Scientist: The target is a colicin immunity domain-containing protein from Pseudomonas: MNSPCVEYRDLMWKYLSGELSVLAFQMSYIDKFKGERRALDEDVFLLLDELFGDADAYTEDEGLLMEDSEFYLDEQRFKEKVKYVFDKLRLKTG

The starting binder is an antibody Fv: VH: EVQLQQSGAELVKPGASVKLSCTASGFDLYTSALHWVKQRPEQGLEWIGRIRPLYGTIKYDPKFQGKATITADTSSNTAYLQLSSLTSEDTAVYYCARGHHLHYWGQGTTLTVSS VL: DIVLTQSQKFMSTSVGDRVSVTCKASQNVKNFLAWYQQKPGQSPKALIYSADIRQSGVPDRFTGSGSGTDFTLTISNVQSEDLAEYFCQQSQIGLYTFGGGTKLEIK

Co-folded model of the target and the binder:
């Protein structure tokens, strides 16, 4: 049985390694975090909560990106955050 | 632990400007969303805006465009709220809050604008 | 602007009771609804996010429900320390707005 850190880290790696598309990762991450009921370490929860907000703001709709670039994220920005969180979780599990 | 420590109470005159601070500990402000919220007894809670230093983005509620300026100094892990052209309507408690879902709040800073 | 209406400004209850605080949105906010508790003289404290997900450390007696436009915070087995004002808040499209608040008094 894997810890929550390992599970989220591995999901992020599937995206970063190219196994999951950005849209598949987005859907999987949002579903996983919304269903999360385990007691998480505070720092882990905060990393995952920030990324949840970023996943929610990710869009491929160029109209939305142009209308509100202060809110919506393209893949380049979203992936930057995913890599940051992955690295933080890796350090906590490694 | 996660803490947001806000600057002390301010008493200022109409027409002046003020800069309120919010210092984070227990997390890196650079990679976090940080919000400012205004509270007046009869007006409730009003969201002012959010800064995300990693992305270099700042979003304001339109009602605070031109009134509020949000900045951050990530080297000191501190966010700032500057309020300009102060009037009695700016008398309030101002909170900073962290996270996409505003999970942690500072203790608040009382601003009184009085002649 | 999305307006959140908490129609009950004041509620009074007794220890051990079950109470429900309601919040109605002027348009569909999906599940982007949160609940906060503010005790007298204190800053707000997060209780519920995404309509029904409890913040870590919040007692099981606090339950969020609803989606779209109609939301409820239910407090079961009310305790004396639950004396506070309760606010709903929406964050759809990254513009945050708050309900007007509901003050809960405990006899």
């Amino acid at each position: 049985m894997n810890s929550p850190c390992v599970e989220y880290r591995d999901l992020m790696w599937k995206y970063l390694s190219g196994e999951l598309s950005v849209l598949a990762f987005q859907m999987s991450y949002i579903d996983k975090f919304k269903g999360e009921r385990r007691a998480l370490d505070e720092d882990v929860f905060l990393l995952l909560d920030e990324l949840f907000g970023d996943a929610d703001a990710y869009t491929e709709d160029e109209g939305l990106l142009m209308e509100d670039s202060e809110f919506y994220l393209d893949e380049q920005r979203f992936k930057e955050k995913v890599k940051y969180v992955f690295d933080k979780l890796r350090l906590k599990t490694g | 632990e996660v803490q947001l420590q806000q600057s002390g109470a301010e008493l200022v005159k109409p027409g002046a400007s003020v800069k309120l601070s919010c210092t984070a500990s227990g997390f890196d402000l650079y990679t976090s969303a940080l919000h400012w919220v205004k509270q007046r007894p009869e007006q409730g809670l009003e969201w002012i805006g959010r800064i995300r230093p990693l992305y270099g983005t700042i979003k304001y509620d339109p009602k605070f465009q031109g009134k509020a300026t949000i900045t951050a100094d990530t080297s000191s892990n501190t966010a700032y709220l500057q309020l300009s052209s102060l009037t009695s309507e700016d008398t309030a408690v101002y909170y900073c809050a962290r996270g996409h879902h505003l999970h942690y709040w500072g203790q608040g800073t009382t601003l009184t604008v009085s002649s | 602007d999305i307006v959140l209406t908490q129609s009950q400004k004041f509620m009074s209850t007794s220890v051990g009771d079950r109470v429900s605080v309601t919040c109605k949105a002027s348009q569909n906010v999906k599940n982007f609804l949160a609940w906060y508790q503010q005790k007298p003289g204190q800053s707000p404290k997060a209780l519920i996010y995404s309509a029904d997900i409890r913040q870590s450390g919040v007692p099981d007696r606090f339950t969020g429900s609803g989606s779209g436009t109609d939301f409820t915070l239910t407090i079961s087995n009310v305790q004396s320390e639950d004396l506070a004002e309760y606010f709903c808040q929406q964050s759809q499209i990254g513009l945050y707005t708050f309900g007007g608040g509901t003050k809960l008094e405990i006899k």

Where does it sit?

Colleague: On a largely helical, acidic surface. VH CDR-H3 lies near target L46 and D49, CDR-H1 reaches K81 and Y84, and CDR-H2 meets D54, R77 and the loop around E70. Binder residues carry VH or VL, numbered sequentially along each chain; unprefixed residues are the target's. All structures and binding effects here are computed, not measured. Each mutant is compared with the template, the best design so far.

Scientist: Does VH D28W + VH R52I + VL N31W + VL I53E weaken the interaction?

Colleague: No, the predicted interaction is essentially unaffected, so the template stays. VH W28 rests against Y84, VL W31 against K34, and VL E53 trades K34 packing for a salt bridge to R37. However, VH I52 loses the arginine's hydrogen bonds to the E70 and F71 backbone. Gains and losses may cancel.

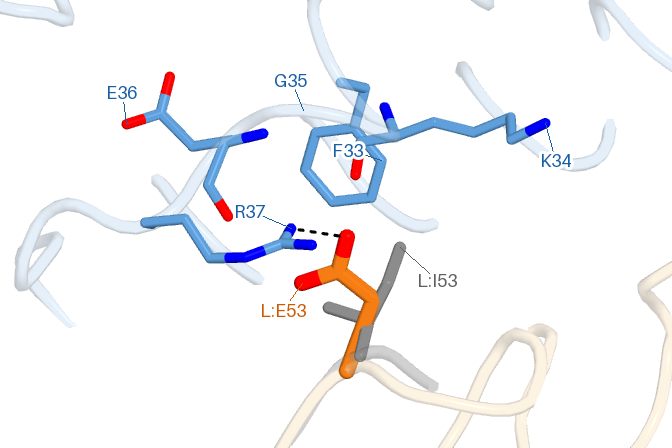
VL I53E near target K34 and R37, with the old side chain gray, the new one orange and target residues blue. Each close-up shows one of several predicted models, with close polar atoms joined by dashes; the text follows the consensus of the predictions, so the two can differ.

Scientist: Should I order VH Y55K? Does it bind better or worse?

Colleague: Far worse, by prediction. The tyrosine hydrogen-bonds to D54 and lies against L73 and R77, whereas the mutant has no reliable placement. Losing the ring and bringing positive charge near R77 may both hurt.

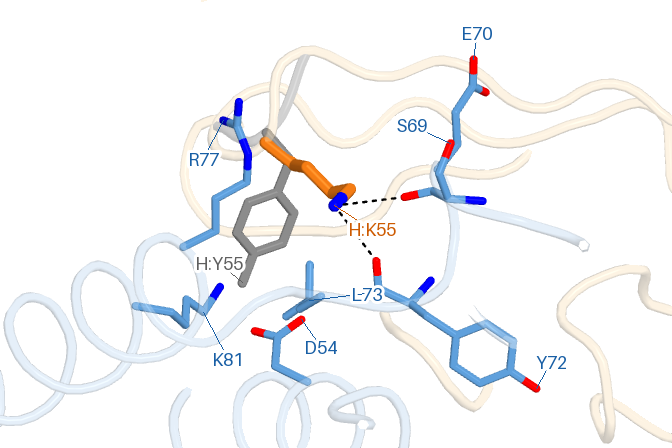
VH Y55K beside target D54, L73 and R77.

Scientist: Would VH R50K be a step backward?

Colleague: Yes, predicted binding worsens. Arginine hydrogen-bonds to the E70 backbone, while lysine only grazes F71, and the backbone bond from VH I58 to E70 also goes. Charge alone apparently cannot replace arginine's reach and geometry.

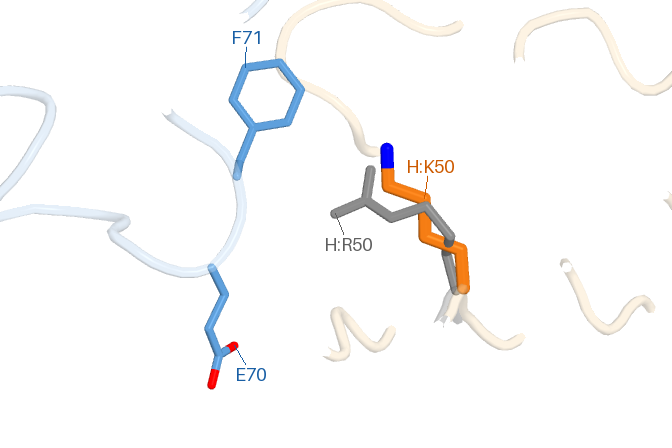
VH R50K beside target E70 and F71.

Scientist: What does VH Y55N + VH I58H + VL I93L do to affinity?

Colleague: It sharply lowers predicted affinity. No dependable pose emerges, so the new contacts are unknown. Removing the VH Y55 ring from L73 and R77 is a plausible cause, but it isn't isolated.

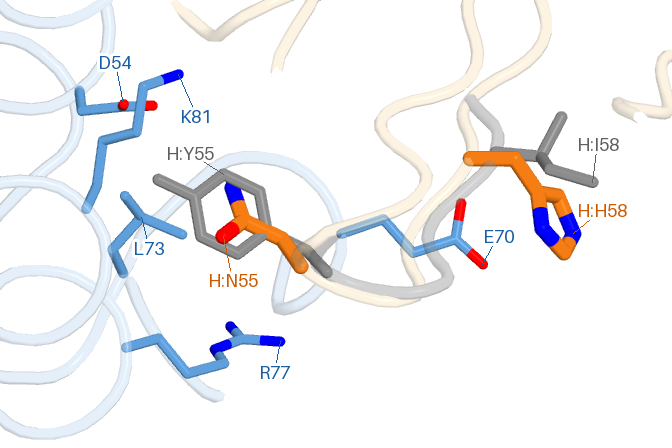
VH Y55N + VH I58H near target D54, E70 and R77.

Scientist: Does VH Y55G + VH Y104L + VL S50T loosen the complex?

Colleague: Yes, it is predicted to weaken greatly, leaving the pose uncertain. Two interface tyrosines disappear, VH Y55 at D54 and R77, and VH Y104 at E42 and L46. Either loss could matter, while VL S50 only brushes F52 in the template.

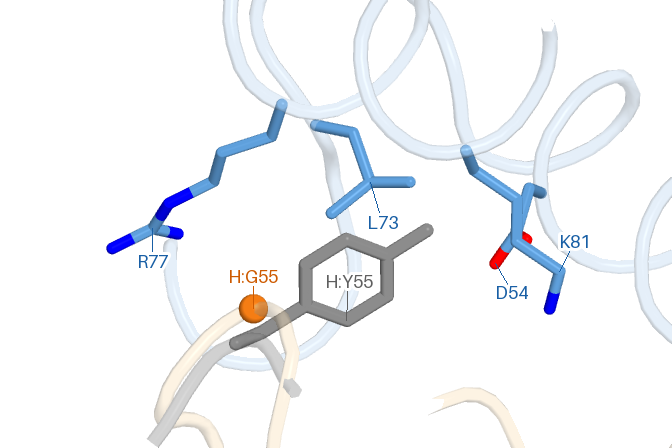
VH Y55G near target D54, L73 and R77.

Scientist: Is VH G99Q better or worse than the template?

Colleague: Much worse; computed binding drops steeply. The glycine sits just beside D49 and E50. Glutamine may be too large there, though without a trustworthy pose that remains an inference.

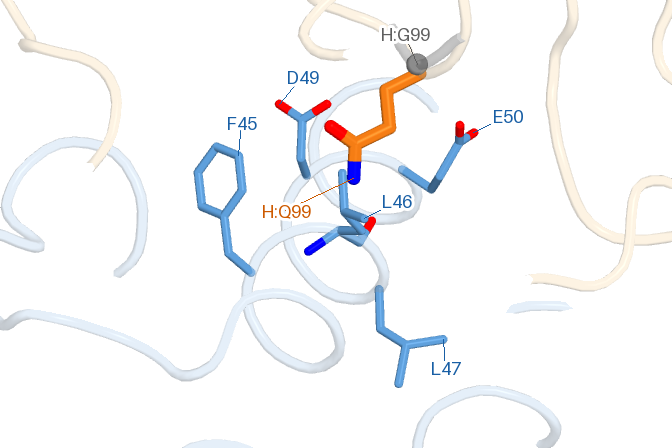
VH G99Q laid onto the template's pose, near target L46, D49 and E50.

Scientist: Would VH R98K set the binder back?

Colleague: No, the prediction is more like standing still, and the template is unchanged. Lysine keeps the L46 contact and adds a salt bridge to E50, perhaps offset by VH R50 losing its bond to the E70 backbone.

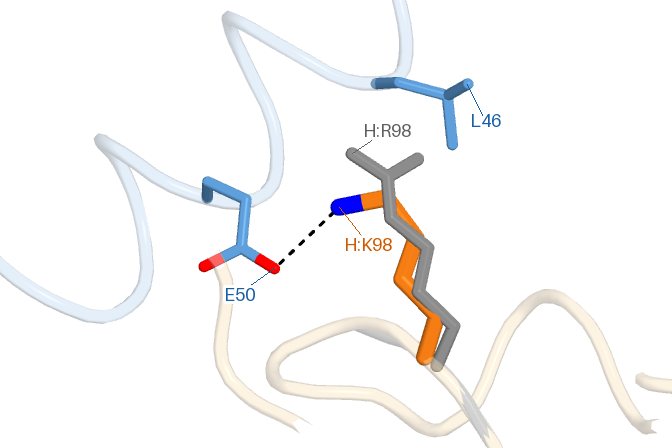
VH R98K beside target L46 and E50.

Scientist: How does VH G99A affect affinity?

Colleague: It raises predicted affinity and becomes the template. Alanine, like glycine, skims D49 and E50, and now L46 too. Elsewhere, VH D28 gains a hydrogen bond to Y84, VH H103 switches from D49 to E42, and VH Y104 loses its E42 bond. The methyl may act indirectly, by settling the loop.

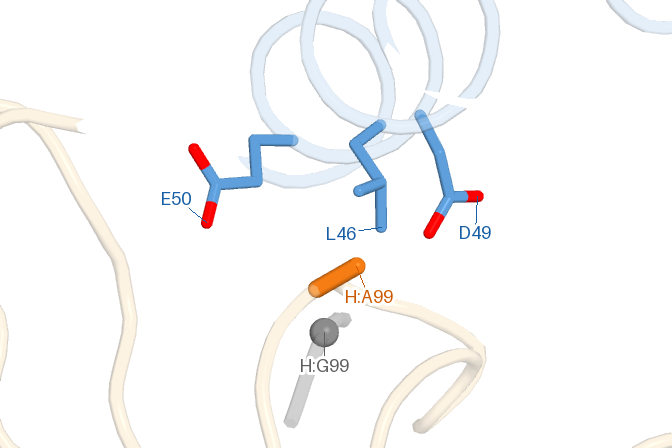
VH G99A near target L46, D49 and E50.

Scientist: Does VH Y55I + VH H101I + VH H103F + VL D52E weaken binding?

Colleague: Yes, severely in the model, with no credible pose. The substitutions remove side chains that hydrogen-bond to D54, D49 and E42, and lengthen the one paired with R37. Hydrophobic replacements probably suit those acids poorly, but the blame can't be divided.

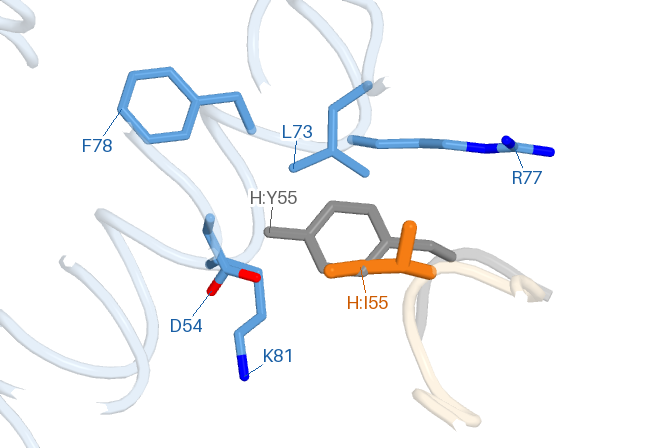
VH Y55I near target D54, L73, R77 and F78.

Scientist: If I order VL I53F, should I expect better or worse binding?

Colleague: Worse; predicted binding drops. Isoleucine lies against R37 in this template, and phenylalanine touches both E36 and R37. The contacts don't explain the loss.

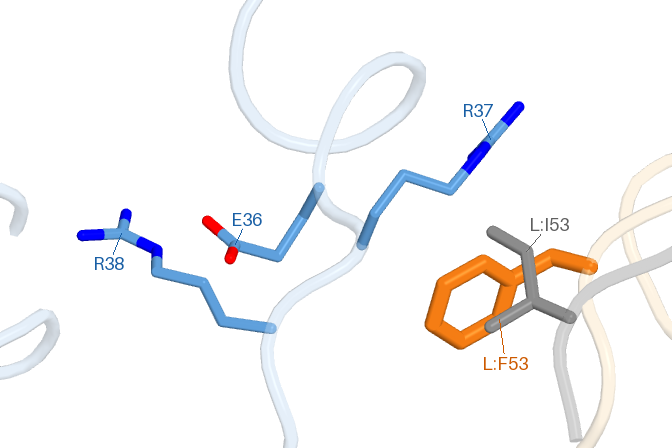
VL I53F beside target E36, R37 and R38.

Scientist: Would VH T31G + VH S32P + VH H100R be a step backward?

Colleague: No, a predicted step forward, and all three enter the template. Where histidine packed against D49, VH R100 forms a salt bridge, which suits this acidic patch. VH G31 keeps the backbone bond to K81 but gives up Y84, which VH Y30 now meets, and VH P32 makes only glancing contact. Salt bridges also appear from VH D28 to K88 and VH R50 to E70, while some bonds to the E70 loop go. No single substitution can take the credit.

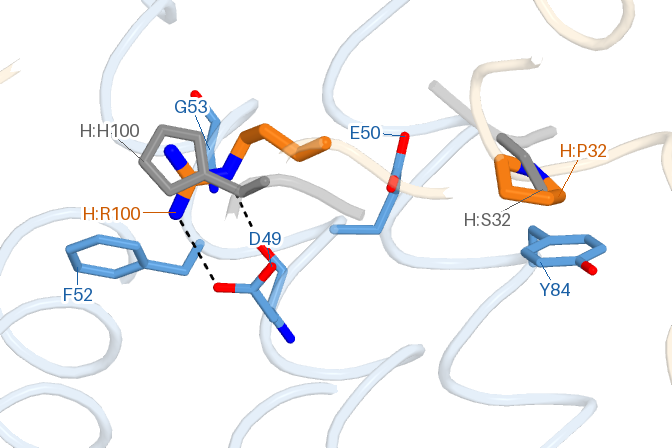
VH H100R + VH S32P near target D49, E50 and Y84.

Scientist: What does VH L54F do to affinity?

Colleague: Nothing meaningful; predicted affinity holds steady, so the template keeps leucine. Both side chains cover E80, K81 and Y84. VH V2 gains contacts with E42 and L46, while VH G31 loses its K81 bond and VH R100 its D49 salt bridge.

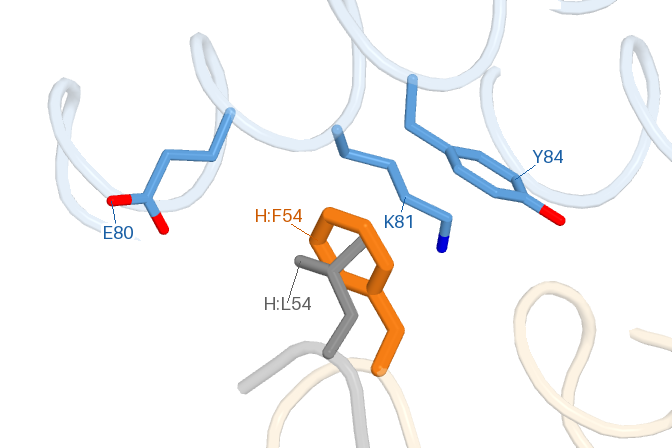
VH L54F beside target E80, K81 and Y84.

Scientist: Does VH G31K + VH P32A + VH R100E + VL F32H weaken the interaction?

Colleague: Yes, the modelled interaction is far weaker. VH E100 loses the D49 salt bridge and puts negative charge near D56, so repulsion probably contributes. VH K31 reaches Y84, but VH D28 and VH Y30 lose their hold on it, and the K88 salt bridge goes.

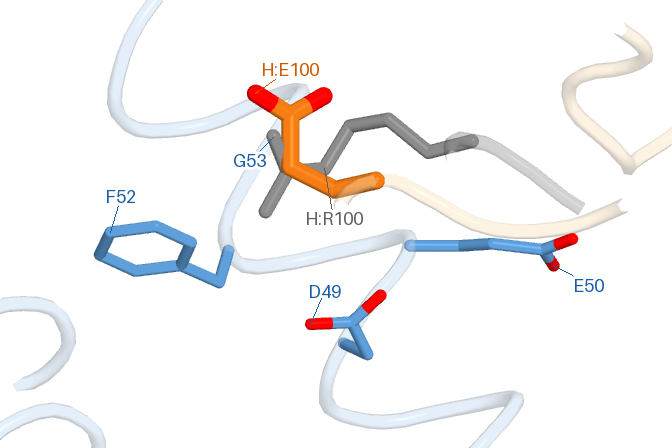
VH R100E near target D49, E50 and G53.

Scientist: Does VH L54F + VH Y55F + VL Q92K + VL Y96F bind better or worse?

Colleague: Better; predicted binding improves, and this becomes the template. VH F55 gives up the D54 hydrogen bond but stays against L73, R77 and K81. Two previously unengaged positions join in: VL K92 bonds to Y72 through its backbone, and VL F96 meets F71. VH F54 keeps leucine's partners and was neutral alone, so the gain probably needs some of the others. The pose also shifts, which blurs the credit.

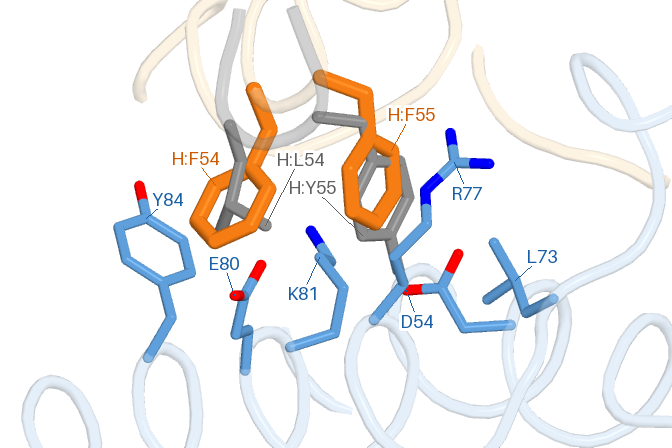
VH Y55F + VH L54F near target L73, R77, K81 and Y84.

Scientist: Would VH D28F + VH P32A + VH T57I + VH Y104E lose ground?

Colleague: Yes, computed binding worsens. VH F28 reduces the K88 salt bridge to packing, and VH E104 loses the tyrosine's contacts with E42 and L46. VH A32 still meets E50 and VH I57 now presses on E70, apparently too little to compensate.

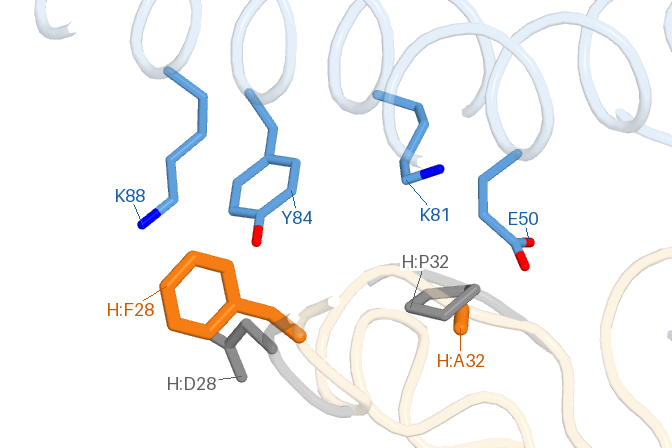
VH D28F + VH P32A near target E50, Y84 and K88.

Scientist: What happens to affinity with VH D28A + VH Y104W + VL S50Y + VL F96M?

Colleague: It is predicted to fall a long way, and the binder can't be placed reliably. The charge paired with K88 and the ring against F71 are removed, and the two enlarged side chains may crowd the interface. These causes can't be separated.

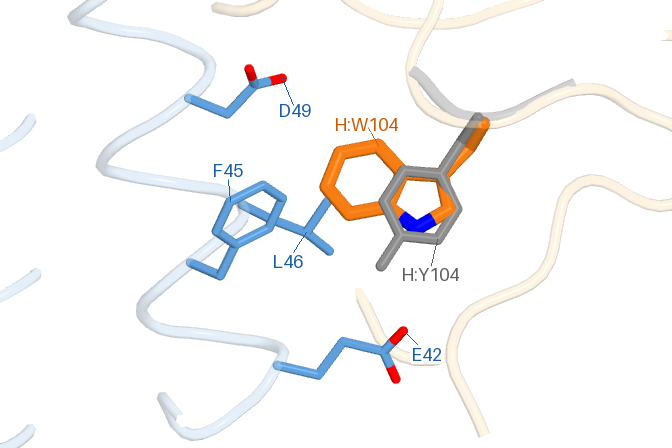
VH Y104W laid onto the template's pose, near target E42, F45 and L46.

Scientist: Does VH F55L weaken the interaction?

Colleague: Yes, it weakens the predicted interaction. Leucine keeps L73 and R77 but loses K81, suggesting that a flat ring fills this site better than a branched side chain.

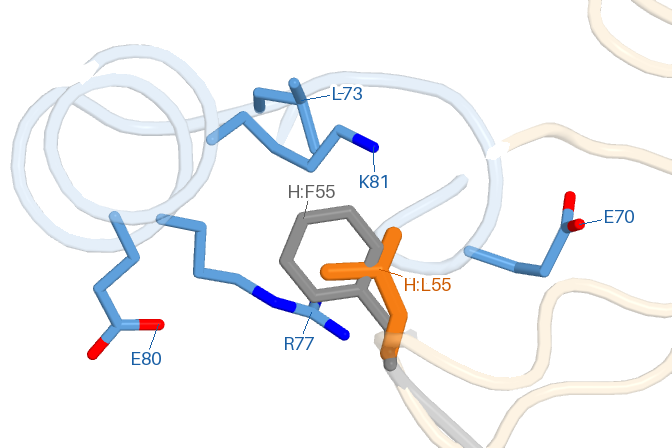
VH F55L near target L73, R77 and K81.

Scientist: Which design comes out best overall?

Colleague: The one with VH T31G + VH S32P + VH L54F + VH Y55F + VH G99A + VH H100R + VL Q92K + VL Y96F. It has a confidently modelled interface and is predicted to bind far better than the start: VH: EVQLQQSGAELVKPGASVKLSCTASGFDLYGPALHWVKQRPEQGLEWIGRIRPFFGTIKYDPKFQGKATITADTSSNTAYLQLSSLTSEDTAVYYCARARHLHYWGQGTTLTVSS VL: DIVLTQSQKFMSTSVGDRVSVTCKASQNVKNFLAWYQQKPGQSPKALIYSADIRQSGVPDRFTGSGSGTDFTLTISNVQSEDLAEYFCQQSKIGLFTFGGGTKLEIK

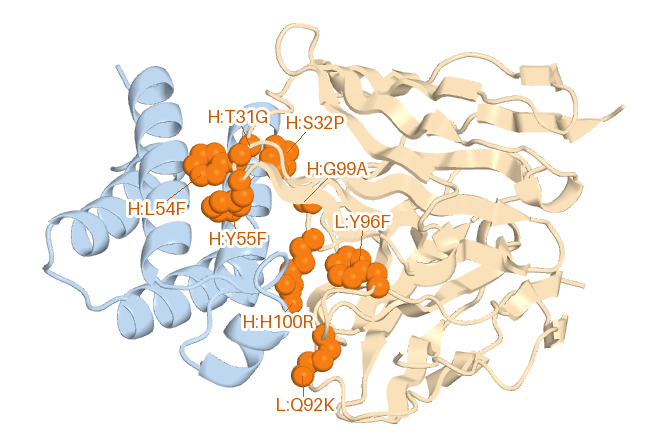
The final complex, with the target pale blue, the binder pale orange and side chains that differ from the start as orange spheres.

Scientist: So what does this target want from a binder?

Colleague: The predictions favor an aromatic ring at VH 55, against L73, R77 and K81; its hydroxyl appears dispensable. VH 54 accepts leucine or phenylalanine. VH 99 does best small, with alanine ahead of glycine, and VH 50 prefers arginine to lysine beside E70, whereas VH 98 takes either.

With less certainty, since these substitutions come in groups, they favor arginine at VH 100 facing the acidic helix, glycine and proline at VH 31 and VH 32, aspartate at VH 28 for K88, tyrosine at VH 104 for E42 and L46, and VL K92 and VL F96 at Y72 and F71. They argue against a nonaromatic VH 55, a long side chain at VH 99, phenylalanine at VL 53 and, probably, negative charge at VH 100 or VH 104.